# Swaps in a nanobody against a TetR/AcrR family regulator

The target was a TetR/AcrR family transcriptional regulator from Eubacteriales.

Target sequence: MIKKTFYNLPYEKRKRITDAIIKEFMERPNEKVSINRIIKTAEISRGSFYQYFDDKVDLIEIITKTMFDQSSSKAKEILKLSCGDLFAMYIKMFDYFGNYSSQKQTMKIMRNIVDSFKANDDLVSEYLKNRFNMALTNNEIYTMVDRQNLKFQDNDSVKCLIEILTQVLKNAIFDVFVAGSDREEVRFRLIKKIDIIKQGAVK

Starting nanobody, numbered sequentially rather than by an antibody scheme: QVQLQESGGGLVQAGGSLRLSCAASGSILSFRLIGWYRQAPGKQRELVAVISPRQTNYADSVKGRFTISRDNAKNTVYLQMDSLRPEDTAVYYCNAWKNGKKIKEYWGQGTQVTVSS

The predicted pose of the binder on its target:
């Protein structure tokens, strides 16, 4: 768990430490990340580092927090701008991740996350699975869904629909970034899968 | 198959106005969502404005300056862009969705908007 001593730091020092962590994970696969390079880049002592962080999951949280918070915020924005169309939101989120992946920094961060899954690092893998699911299935999104054309109106059914669509989106993203599948072909298949789900969920 | 054609882009000084048009080859009443995206050089494509049968929505960056509207008889959607800023410089794309039993998505080819200081 990231400790309160880190969050109590002045913004500039907190940013410097965060930037050093991001840089290290961006440049190296997870198993080759060096705390020594991080503390040198951040200009802090090793003792100070352990006052802020317990383990590698805390560091992964730092590098991914902005990405997951941005993804959750983007999902809310897209859902609002799509007039509550949940299905349109998930296709537009796939496009957002694709455009996000065209940036050098974003690609390196996503590569390191994928390599963590391949390496079967249980702590990092479990954190990333949970965080990704939480980013798109939080309680606020279900309140923004247009239910007019859905077969069901209760919150639990809408949350389940969100969970299903999130798994489909997660698999599509991994097909592009892990399996190296063609983005346009994956997008076409994503739409087909969503169309099948809609037959069960839409009046 | 519906085709979308944008027009009305061009060069304008900061503070000026432009009106973009998106003409559809078929009825725009059949779309659940019609809207505008923009993409500046080196930036992600972003949703700017959307119109549905019941409402309009705007990205925060253009709220109060841009207005989306539709003319159902002409099968055309408009983006009135007022108080333009250099950061509004982008290629603007029309996008439309049919979202009944099956999703169908349509894109225009884009029109360049350049705002000089």
């Amino acid at each position: 768990m990231i400790k309160k001593t880190f969050y109590n730091l002045p913004y500039e020092k907190r940013k410097r430490i965060t930037d050093a962590i991001i840089k290290e994970f961006m440049e190296r696969p997870n198993e080759k990340v060096s705390i020594n390079r991080i503390i040198k880049t951040a200009e802090i002592s090793r003792g100070s580092f352990y006052q802020y962080f317990d383990d590698k999951v805390d560091l992964i949280e730092i590098i991914t927090k902005t990405m997951f918070d941005q993804s959750s915020s983007k999902a809310k924005e897209i859902l609002k701008l799509s007039c509550g169309d949940l299905f349109a939101m998930y296709i537009k989120m796939f496009d957002y991740f694709g455009n996000y992946s065209s940036q050098k920094q974003t690609m390196k961060i996503m590569r390191n996350i994928v390599d963590s899954f391949k390496a079967n690092d249980d702590l990092v893998s479990e954190y990333l699975k949970n965080r990704f699911n939480m980013a798109l299935t939080n309680n606020e999104i279900y309140t923004m869904v247009d239910r007019q054309n859905l077969k069901f109106q209760d919150n639990d059914s809408v949350k389940c629909l969100i969970e299903i669509l999130t798994q489909v989106l997660k698999n599509a993203i991994f097909d592009v970034f892990v399996a190296g599948s063609d983005r346009e072909e994956v997008r076409f298949r994503l739409i087909k899968k969503i169309d099948i789900i809609k037959q069960g969920a839409v009046k | 198959q519906v085709q979308l054609q944008e027009s009305g882009g061009g060069l304008v000084q900061a503070g000026g106005s432009l009106r973009l048009s998106c003409a559809a080859s078929g009825s725009i009443l059949s779309f659940r969502l019609i809207g505008w995206y923009r993409q500046a050089p080196g930036k992600q494509r972003e949703l700017v404005a959307v119109i549905s049968p019941r409402q309009t929505n705007y990205a925060d960056s253009v709220k109060g300056r841009f207005t989306i509207s539709r003319d159902n008889a002409k099968n055309t959607v408009y983006l009135q862009m007022d108080s333009l800023r250099p950061e509004d410089t982008a290629v603007y794309y029309c996008n439309a969705w049919k979202n009944g039993k099956k999703i169908k998505e349509y894109w225009g080819q884009g029109t360049q908007v350049t705002v000089s200081s």

Nothing was measured at the bench, so every structure and outcome here is a computed prediction.

## Step 1: Tyr58→Gln

Tyr58→Gln came out level with the starting design in the prediction. This CDR2 position only grazed the target's Leu81 with either side chain, suggesting that the aromatic ring contributed little. The binder's Asn57 picked up packing against target Lys80, but the starting design remained the baseline.

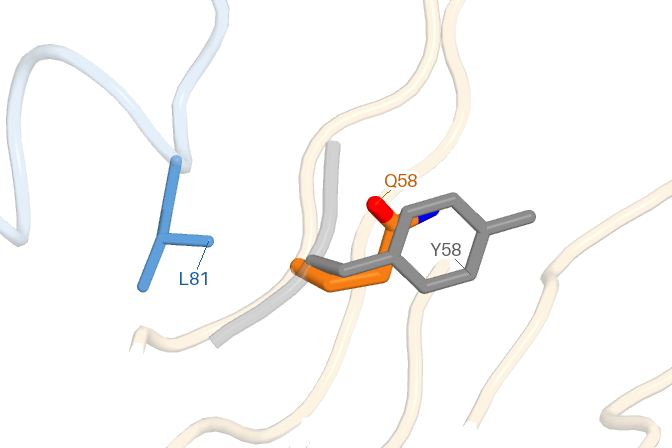
Tyr58→Gln beside target Leu81, with the old side chain gray, the new one orange and target residues blue. Dashes in these pictures mark polar contacts in a single prediction; a bond that most other predictions lack is treated as absent in the text.

## Step 2: Lys101→Val

With Lys101→Val, the design fell far behind in the prediction. The CDR3 lysine had only brushed target Asp195 and Lys198, yet the valine variant had no reliable binding pose. Such light contacts did not explain the loss; a β-branched residue may have suited the loop's shape poorly. The swap was dropped.

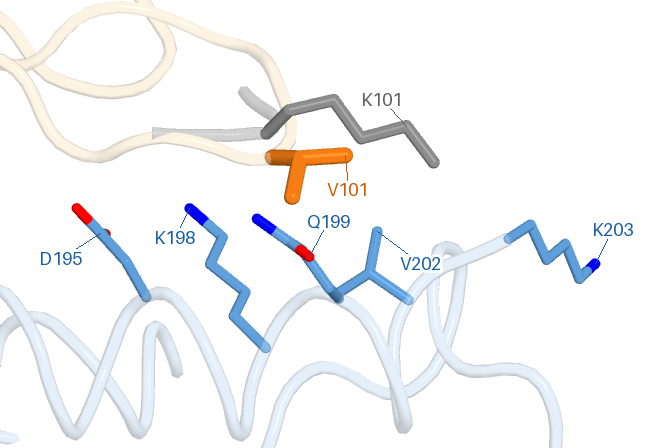
Lys101→Val with target Asp195, Lys198 and Gln199.

## Step 3: Leu33→Tyr + Gln55→Thr

Leu33→Tyr + Gln55→Thr came out far behind and was discarded. Leu33 in CDR1 had rested on target Ser82 and Cys83, where a helix gives way to a loop, and Gln55 in CDR2 had also leaned on Cys83. The variant could not be placed confidently, and either altered side chain might have spoiled that fit.

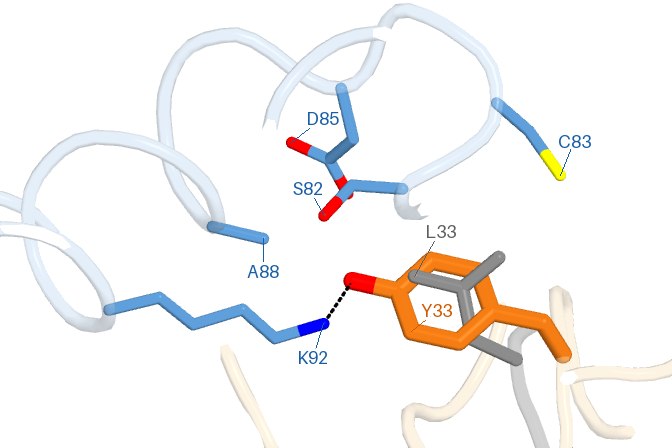
Leu33→Tyr with target Ser82, Cys83 and Asp85.

## Step 4: Trp97→Phe + Lys102→Tyr

The prediction put Trp97→Phe + Lys102→Tyr about even with the baseline, which stayed. In CDR3, Phe97 kept tryptophan's packing on target Ala88 and Ile91 but lost Lys92, while Tyr102 lay against target Asp195 as lysine had. The binder's Asn99 lost both its hydrogen bonds, and its Leu33, Lys101 and Ile103 gained packing, so gains and losses may have cancelled.

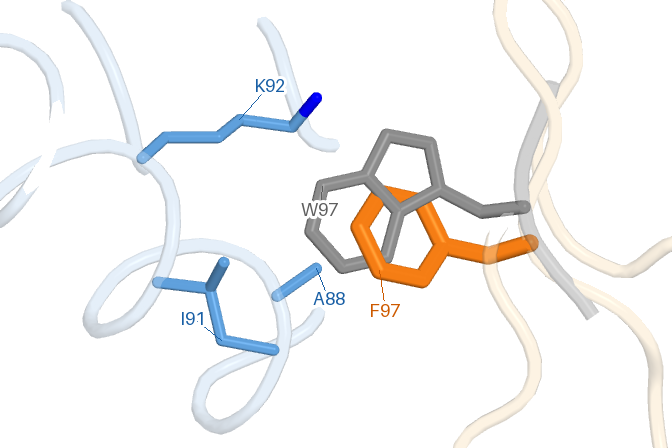
Trp97→Phe with target Ala88, Ile91 and Lys92.

## Step 5: Arg32→His + Ile103→Trp

Arg32→His + Ile103→Trp landed far behind in the prediction and was not kept. Arg32 in CDR1 had formed salt bridges with target Asp85 and Asp146. Ile103 in CDR3 had nestled against target Ile91, Ile194 and Lys198, its backbone hydrogen-bonded to Asp195. No dependable pose emerged. Lost charge pairing or crowding of that largely nonpolar patch could have been responsible.

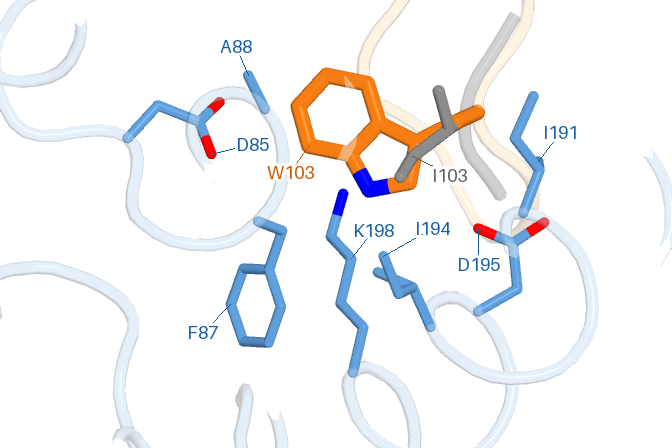
Ile103→Trp with target Phe87, Ile194, Asp195 and Lys198.

## Step 6: Leu33→Val + Asn99→Leu

The baseline stayed far ahead of Leu33→Val + Asn99→Leu, whose placement on the target was uncertain. Valine shortened the side chain that had reached target Ser82 and Cys83. In CDR3, leucine removed the amide that had hydrogen-bonded to target Asp85 and Lys198, putting a hydrocarbon where charged groups had been the partners. The two effects could not be separated.

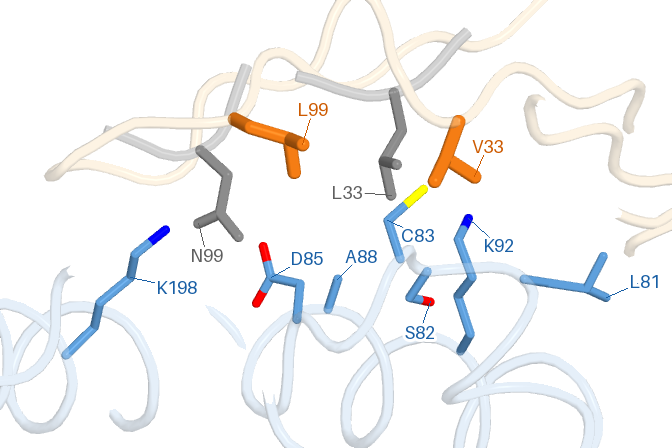
Leu33→Val + Asn99→Leu with target Ser82, Cys83, Asp85 and Lys198.

## Step 7: Arg32→Gln

Arg32→Gln came out roughly level, leaving the baseline unchanged. Glutamine gave up the salt bridges to target Asp85 and Asp146 and merely skimmed Asn149. Those ion pairs therefore seemed dispensable, perhaps because water competes well for exposed charges. This also made lost charge a less likely explanation for step 5.

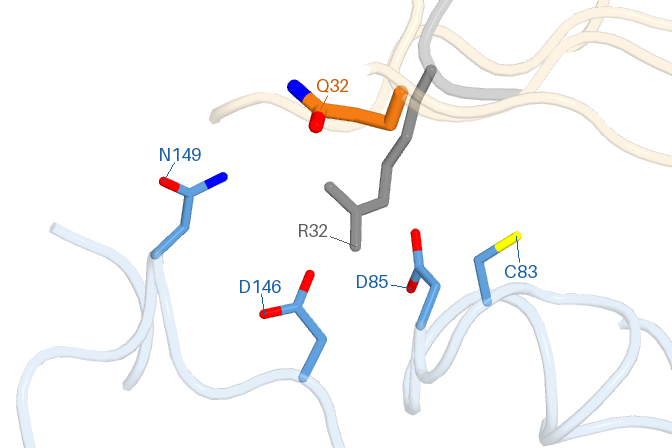
Arg32→Gln with target Asp85, Asp146 and Asn149.

## Step 8: Gln55→Ile + Ile103→Trp

Gln55→Ile + Ile103→Trp finished far behind in the prediction and was set aside. Gln55 had lain against target Cys83 and Ile103 against Ile91, Ile194 and Lys198, but the variant found no credible pose. Trp103 had now appeared in two such losses, hinting that its ring was too large, although position 55 had also changed in two.

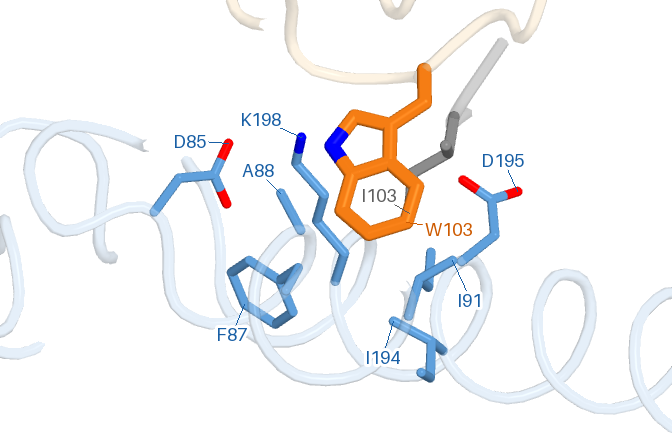
Ile103→Trp with target Ile91, Ile194 and Lys198.

## Step 9: Asn99→Asp + Gly100→Asp

Asn99→Asp + Gly100→Asp came out ahead in the prediction and became the baseline. The contacts did not account for this. Asp99 lost asparagine's hydrogen bonds to target Asp85 and Lys198 and had no stable partner, while Asp100 only brushed Lys198, which glycine's backbone had hydrogen-bonded. Added negative charge near that lysine may have helped, as may a stiffer CDR3, but neither swap was tested alone.

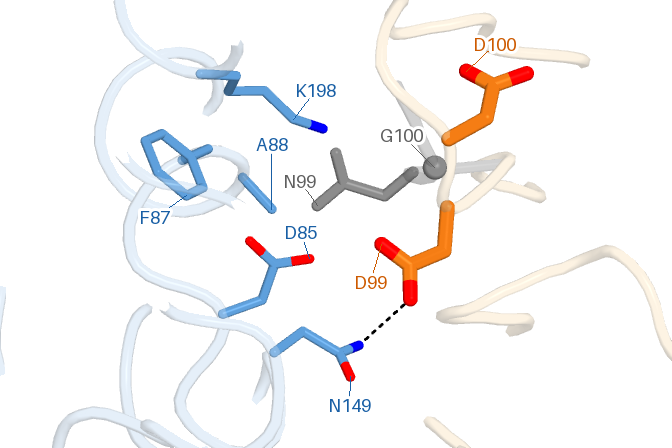
Asn99→Asp + Gly100→Asp with target Asp85 and Lys198.

## Step 10: Trp97→Leu

Trp97→Leu came out behind the new baseline and was not adopted. Tryptophan had covered Ala88, Ile91 and Lys92 along a target helix, whereas leucine reached only Ala88. In this pose, the smaller side chain apparently left the nonpolar surface of Ile91 poorly covered.

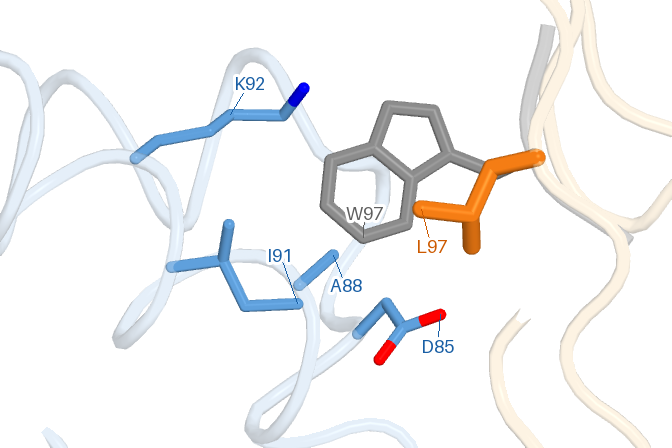
Trp97→Leu with target Ala88, Ile91 and Lys92.

## Step 11: Asn57→Gln

The prediction placed Asn57→Gln ahead, and it joined the baseline. In CDR2, asparagine had hydrogen-bonded to the backbone of target Lys80 and packed against Leu81. Glutamine, one methylene longer, traded that bond for packing across Lys80, Leu81 and Cys83. The binder's Asp60 gained a salt bridge to Lys80, while its Tyr37 lost a hydrogen bond to target Lys92. The broader contact around the helix end plausibly outweighed the lost bonds.

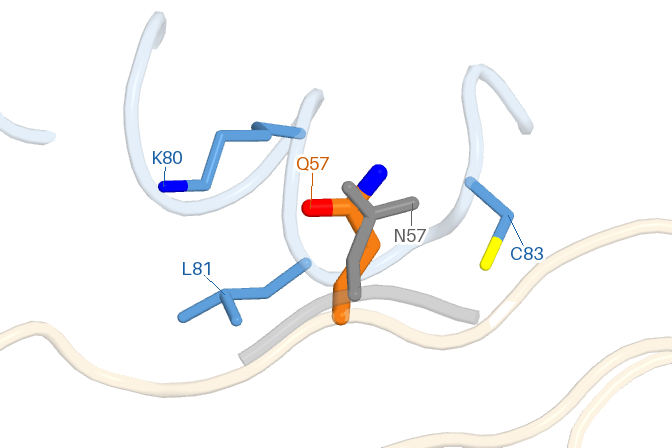
Asn57→Gln with target Lys80, Leu81 and Cys83.

## Step 12: Asp100→Ile + Lys102→Asn

Asp100→Ile + Lys102→Asn fell behind in the prediction and was dropped. In the current baseline, Asp100 made a backbone hydrogen bond to target Lys198, and Lys102 lay against target Asp195. Both replacements kept only glancing contact, although the binder's Ile103 gained packing on Asp195. Each swap removed a charge opposite to that of its target neighbour, so either could have contributed.

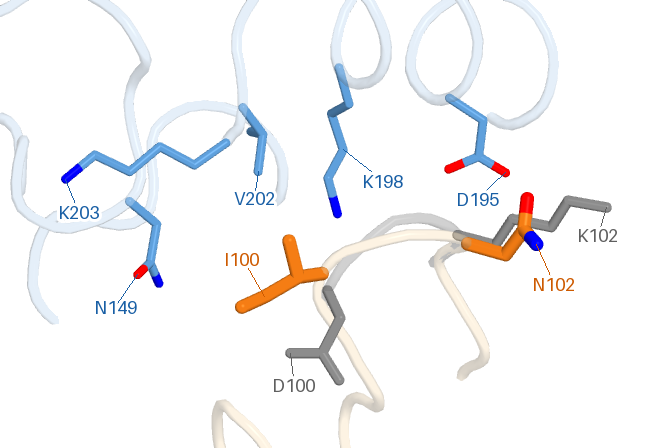
Asp100→Ile + Lys102→Asn with target Asp195 and Lys198.

## Step 13: Leu33→Trp + Asp100→Trp

Leu33→Trp + Asp100→Trp trailed far behind, and the baseline held. Leucine's packing on target Ser82 and Cys83 and aspartate's backbone bond to target Lys198 gave way to a complex with no trustworthy arrangement. Either large ring might have interfered, though every variant altering Leu33 so far had fared similarly.

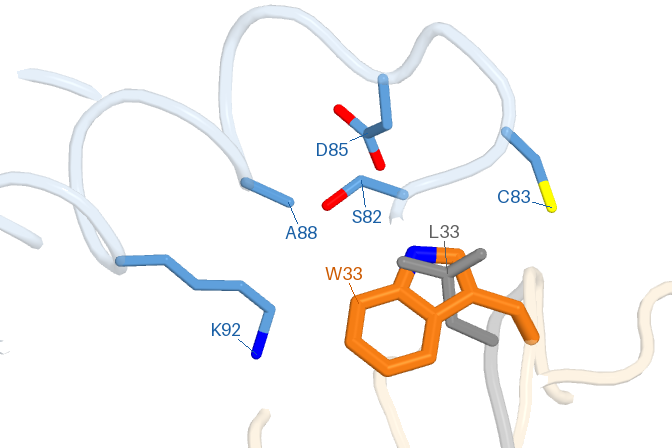
Leu33→Trp with target Ser82, Cys83, Ala88 and Lys92.

## Step 14: Trp97→Leu

Trp97→Leu, now made alongside Gln57, came out ahead in the prediction and was carried forward. Leucine again lacked tryptophan's contact with target Lys92, but this time it reached both Ala88 and Ile91, and the pose shifted. The binder's Leu33 left target Cys83 and gained Leu81 and Lys92. Its Arg32 gained packing on target Ser82 and lost the Asp146 salt bridge, and its Gln44 parted from target Asn99.

Only position 57 distinguished this background from that of step 10. Leucine's value therefore seemed to depend on whether the nanobody could resettle and keep Ile91 covered.

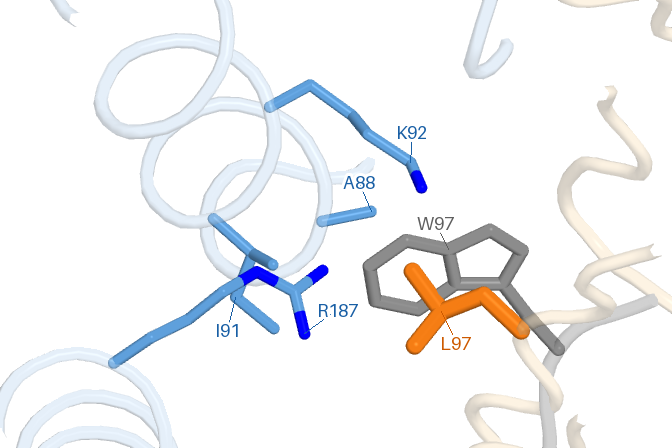
Trp97→Leu with target Ala88, Ile91, Lys92 and Arg187.

## Step 15: Tyr58→Gln + Lys102→Arg

Tyr58→Gln + Lys102→Arg moved ahead in the prediction, and both swaps entered the baseline. Position 58 had no lasting target contact before or after. Lys102 had only skimmed target Asp195, Lys198 and Gln199, whereas arginine formed a salt bridge with Asp195 and packed against Gln199.

Elsewhere in the binder, Arg45 gained a salt bridge to target Glu184, Lys101 gained a backbone hydrogen bond to Lys198, and Val50 moved from Leu81 to Lys92. Arginine's long reach and broad charged head made it the likelier contributor, though it was never tested alone.

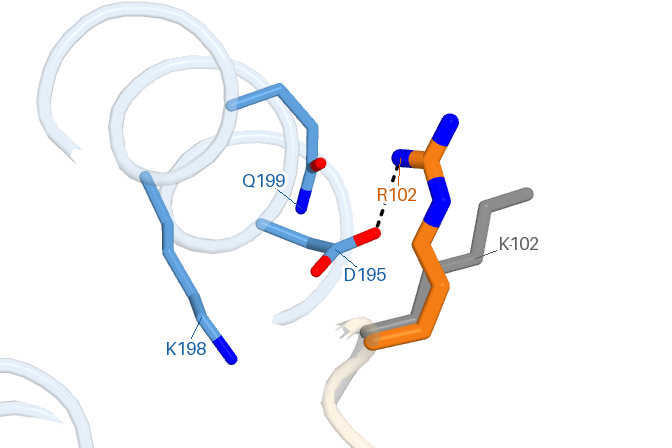
Lys102→Arg with target Asp195, Lys198 and Gln199.

## Step 16: Leu33→Phe + Glu105→Val

Leu33→Phe + Glu105→Val came out far behind and was rejected. Leu33 had sat against target Leu81, Ser82 and Lys92, and Glu105 in CDR3 had paired with target Arg187. The variant had no convincing pose. A rigid ring may have fitted badly at 33, and valine could not replace the salt bridge, but the cost of each remained unknown.

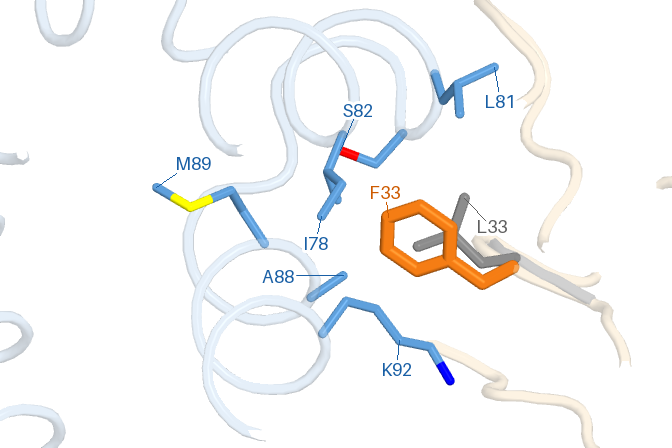
Leu33→Phe, laid onto the earlier design's pose, with target Leu81, Ser82 and Lys92.

## The final design

The best design was the baseline from step 15, carrying Asn57→Gln + Tyr58→Gln + Trp97→Leu + Asn99→Asp + Gly100→Asp + Lys102→Arg. It came out far ahead of the start, with a confidently predicted interface.

Final sequence: QVQLQESGGGLVQAGGSLRLSCAASGSILSFRLIGWYRQAPGKQRELVAVISPRQTQQADSVKGRFTISRDNAKNTVYLQMDSLRPEDTAVYYCNALKDDKRIKEYWGQGTQVTVSS

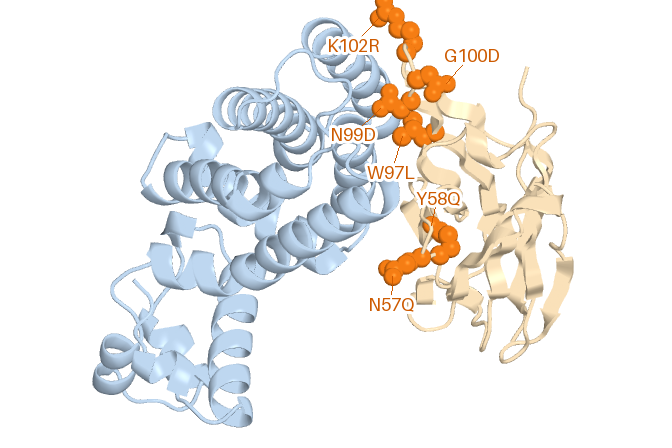
The whole final complex, with the target pale blue, the binder pale orange and side chains that differ from the start as orange spheres.

## What the predictions favored on this target

The predictions favored medium-sized aliphatic side chains at the centre. The binder's Leu97 covered target Ala88 and Ile91, Ile103 met Ile91 and Ile194, and Leu33 met Leu81, Ser82 and Lys92. Leu97 helped only once Gln57 was present, although Gln57 lost its own contacts by the final pose.

Around that centre, they favored complementary charges and backbone hydrogen bonds. The binder's Arg102 paired with target Asp195, Glu105 with Arg187, and Arg45 with Glu184. Its Asp99 ended up paired with target Lys198, despite sitting near the like-charged Asp85. The backbone of binder residues 100, 101 and 103 bonded to the helix bearing Asp195, Lys198 and Gln199, while the binder's Tyr37 and Asn95 hydrogen-bonded to target Lys92. Binder positions 32 and 58 each tolerated glutamine.

The clearest swap to avoid was Lys101→Val, which caused a large predicted loss by itself. Replacing Leu33 or Gln55, putting tryptophan at 103, or putting hydrophobic residues at 99, 100 or 105 was also disfavored, though only ever in paired swaps that left the individual costs uncertain.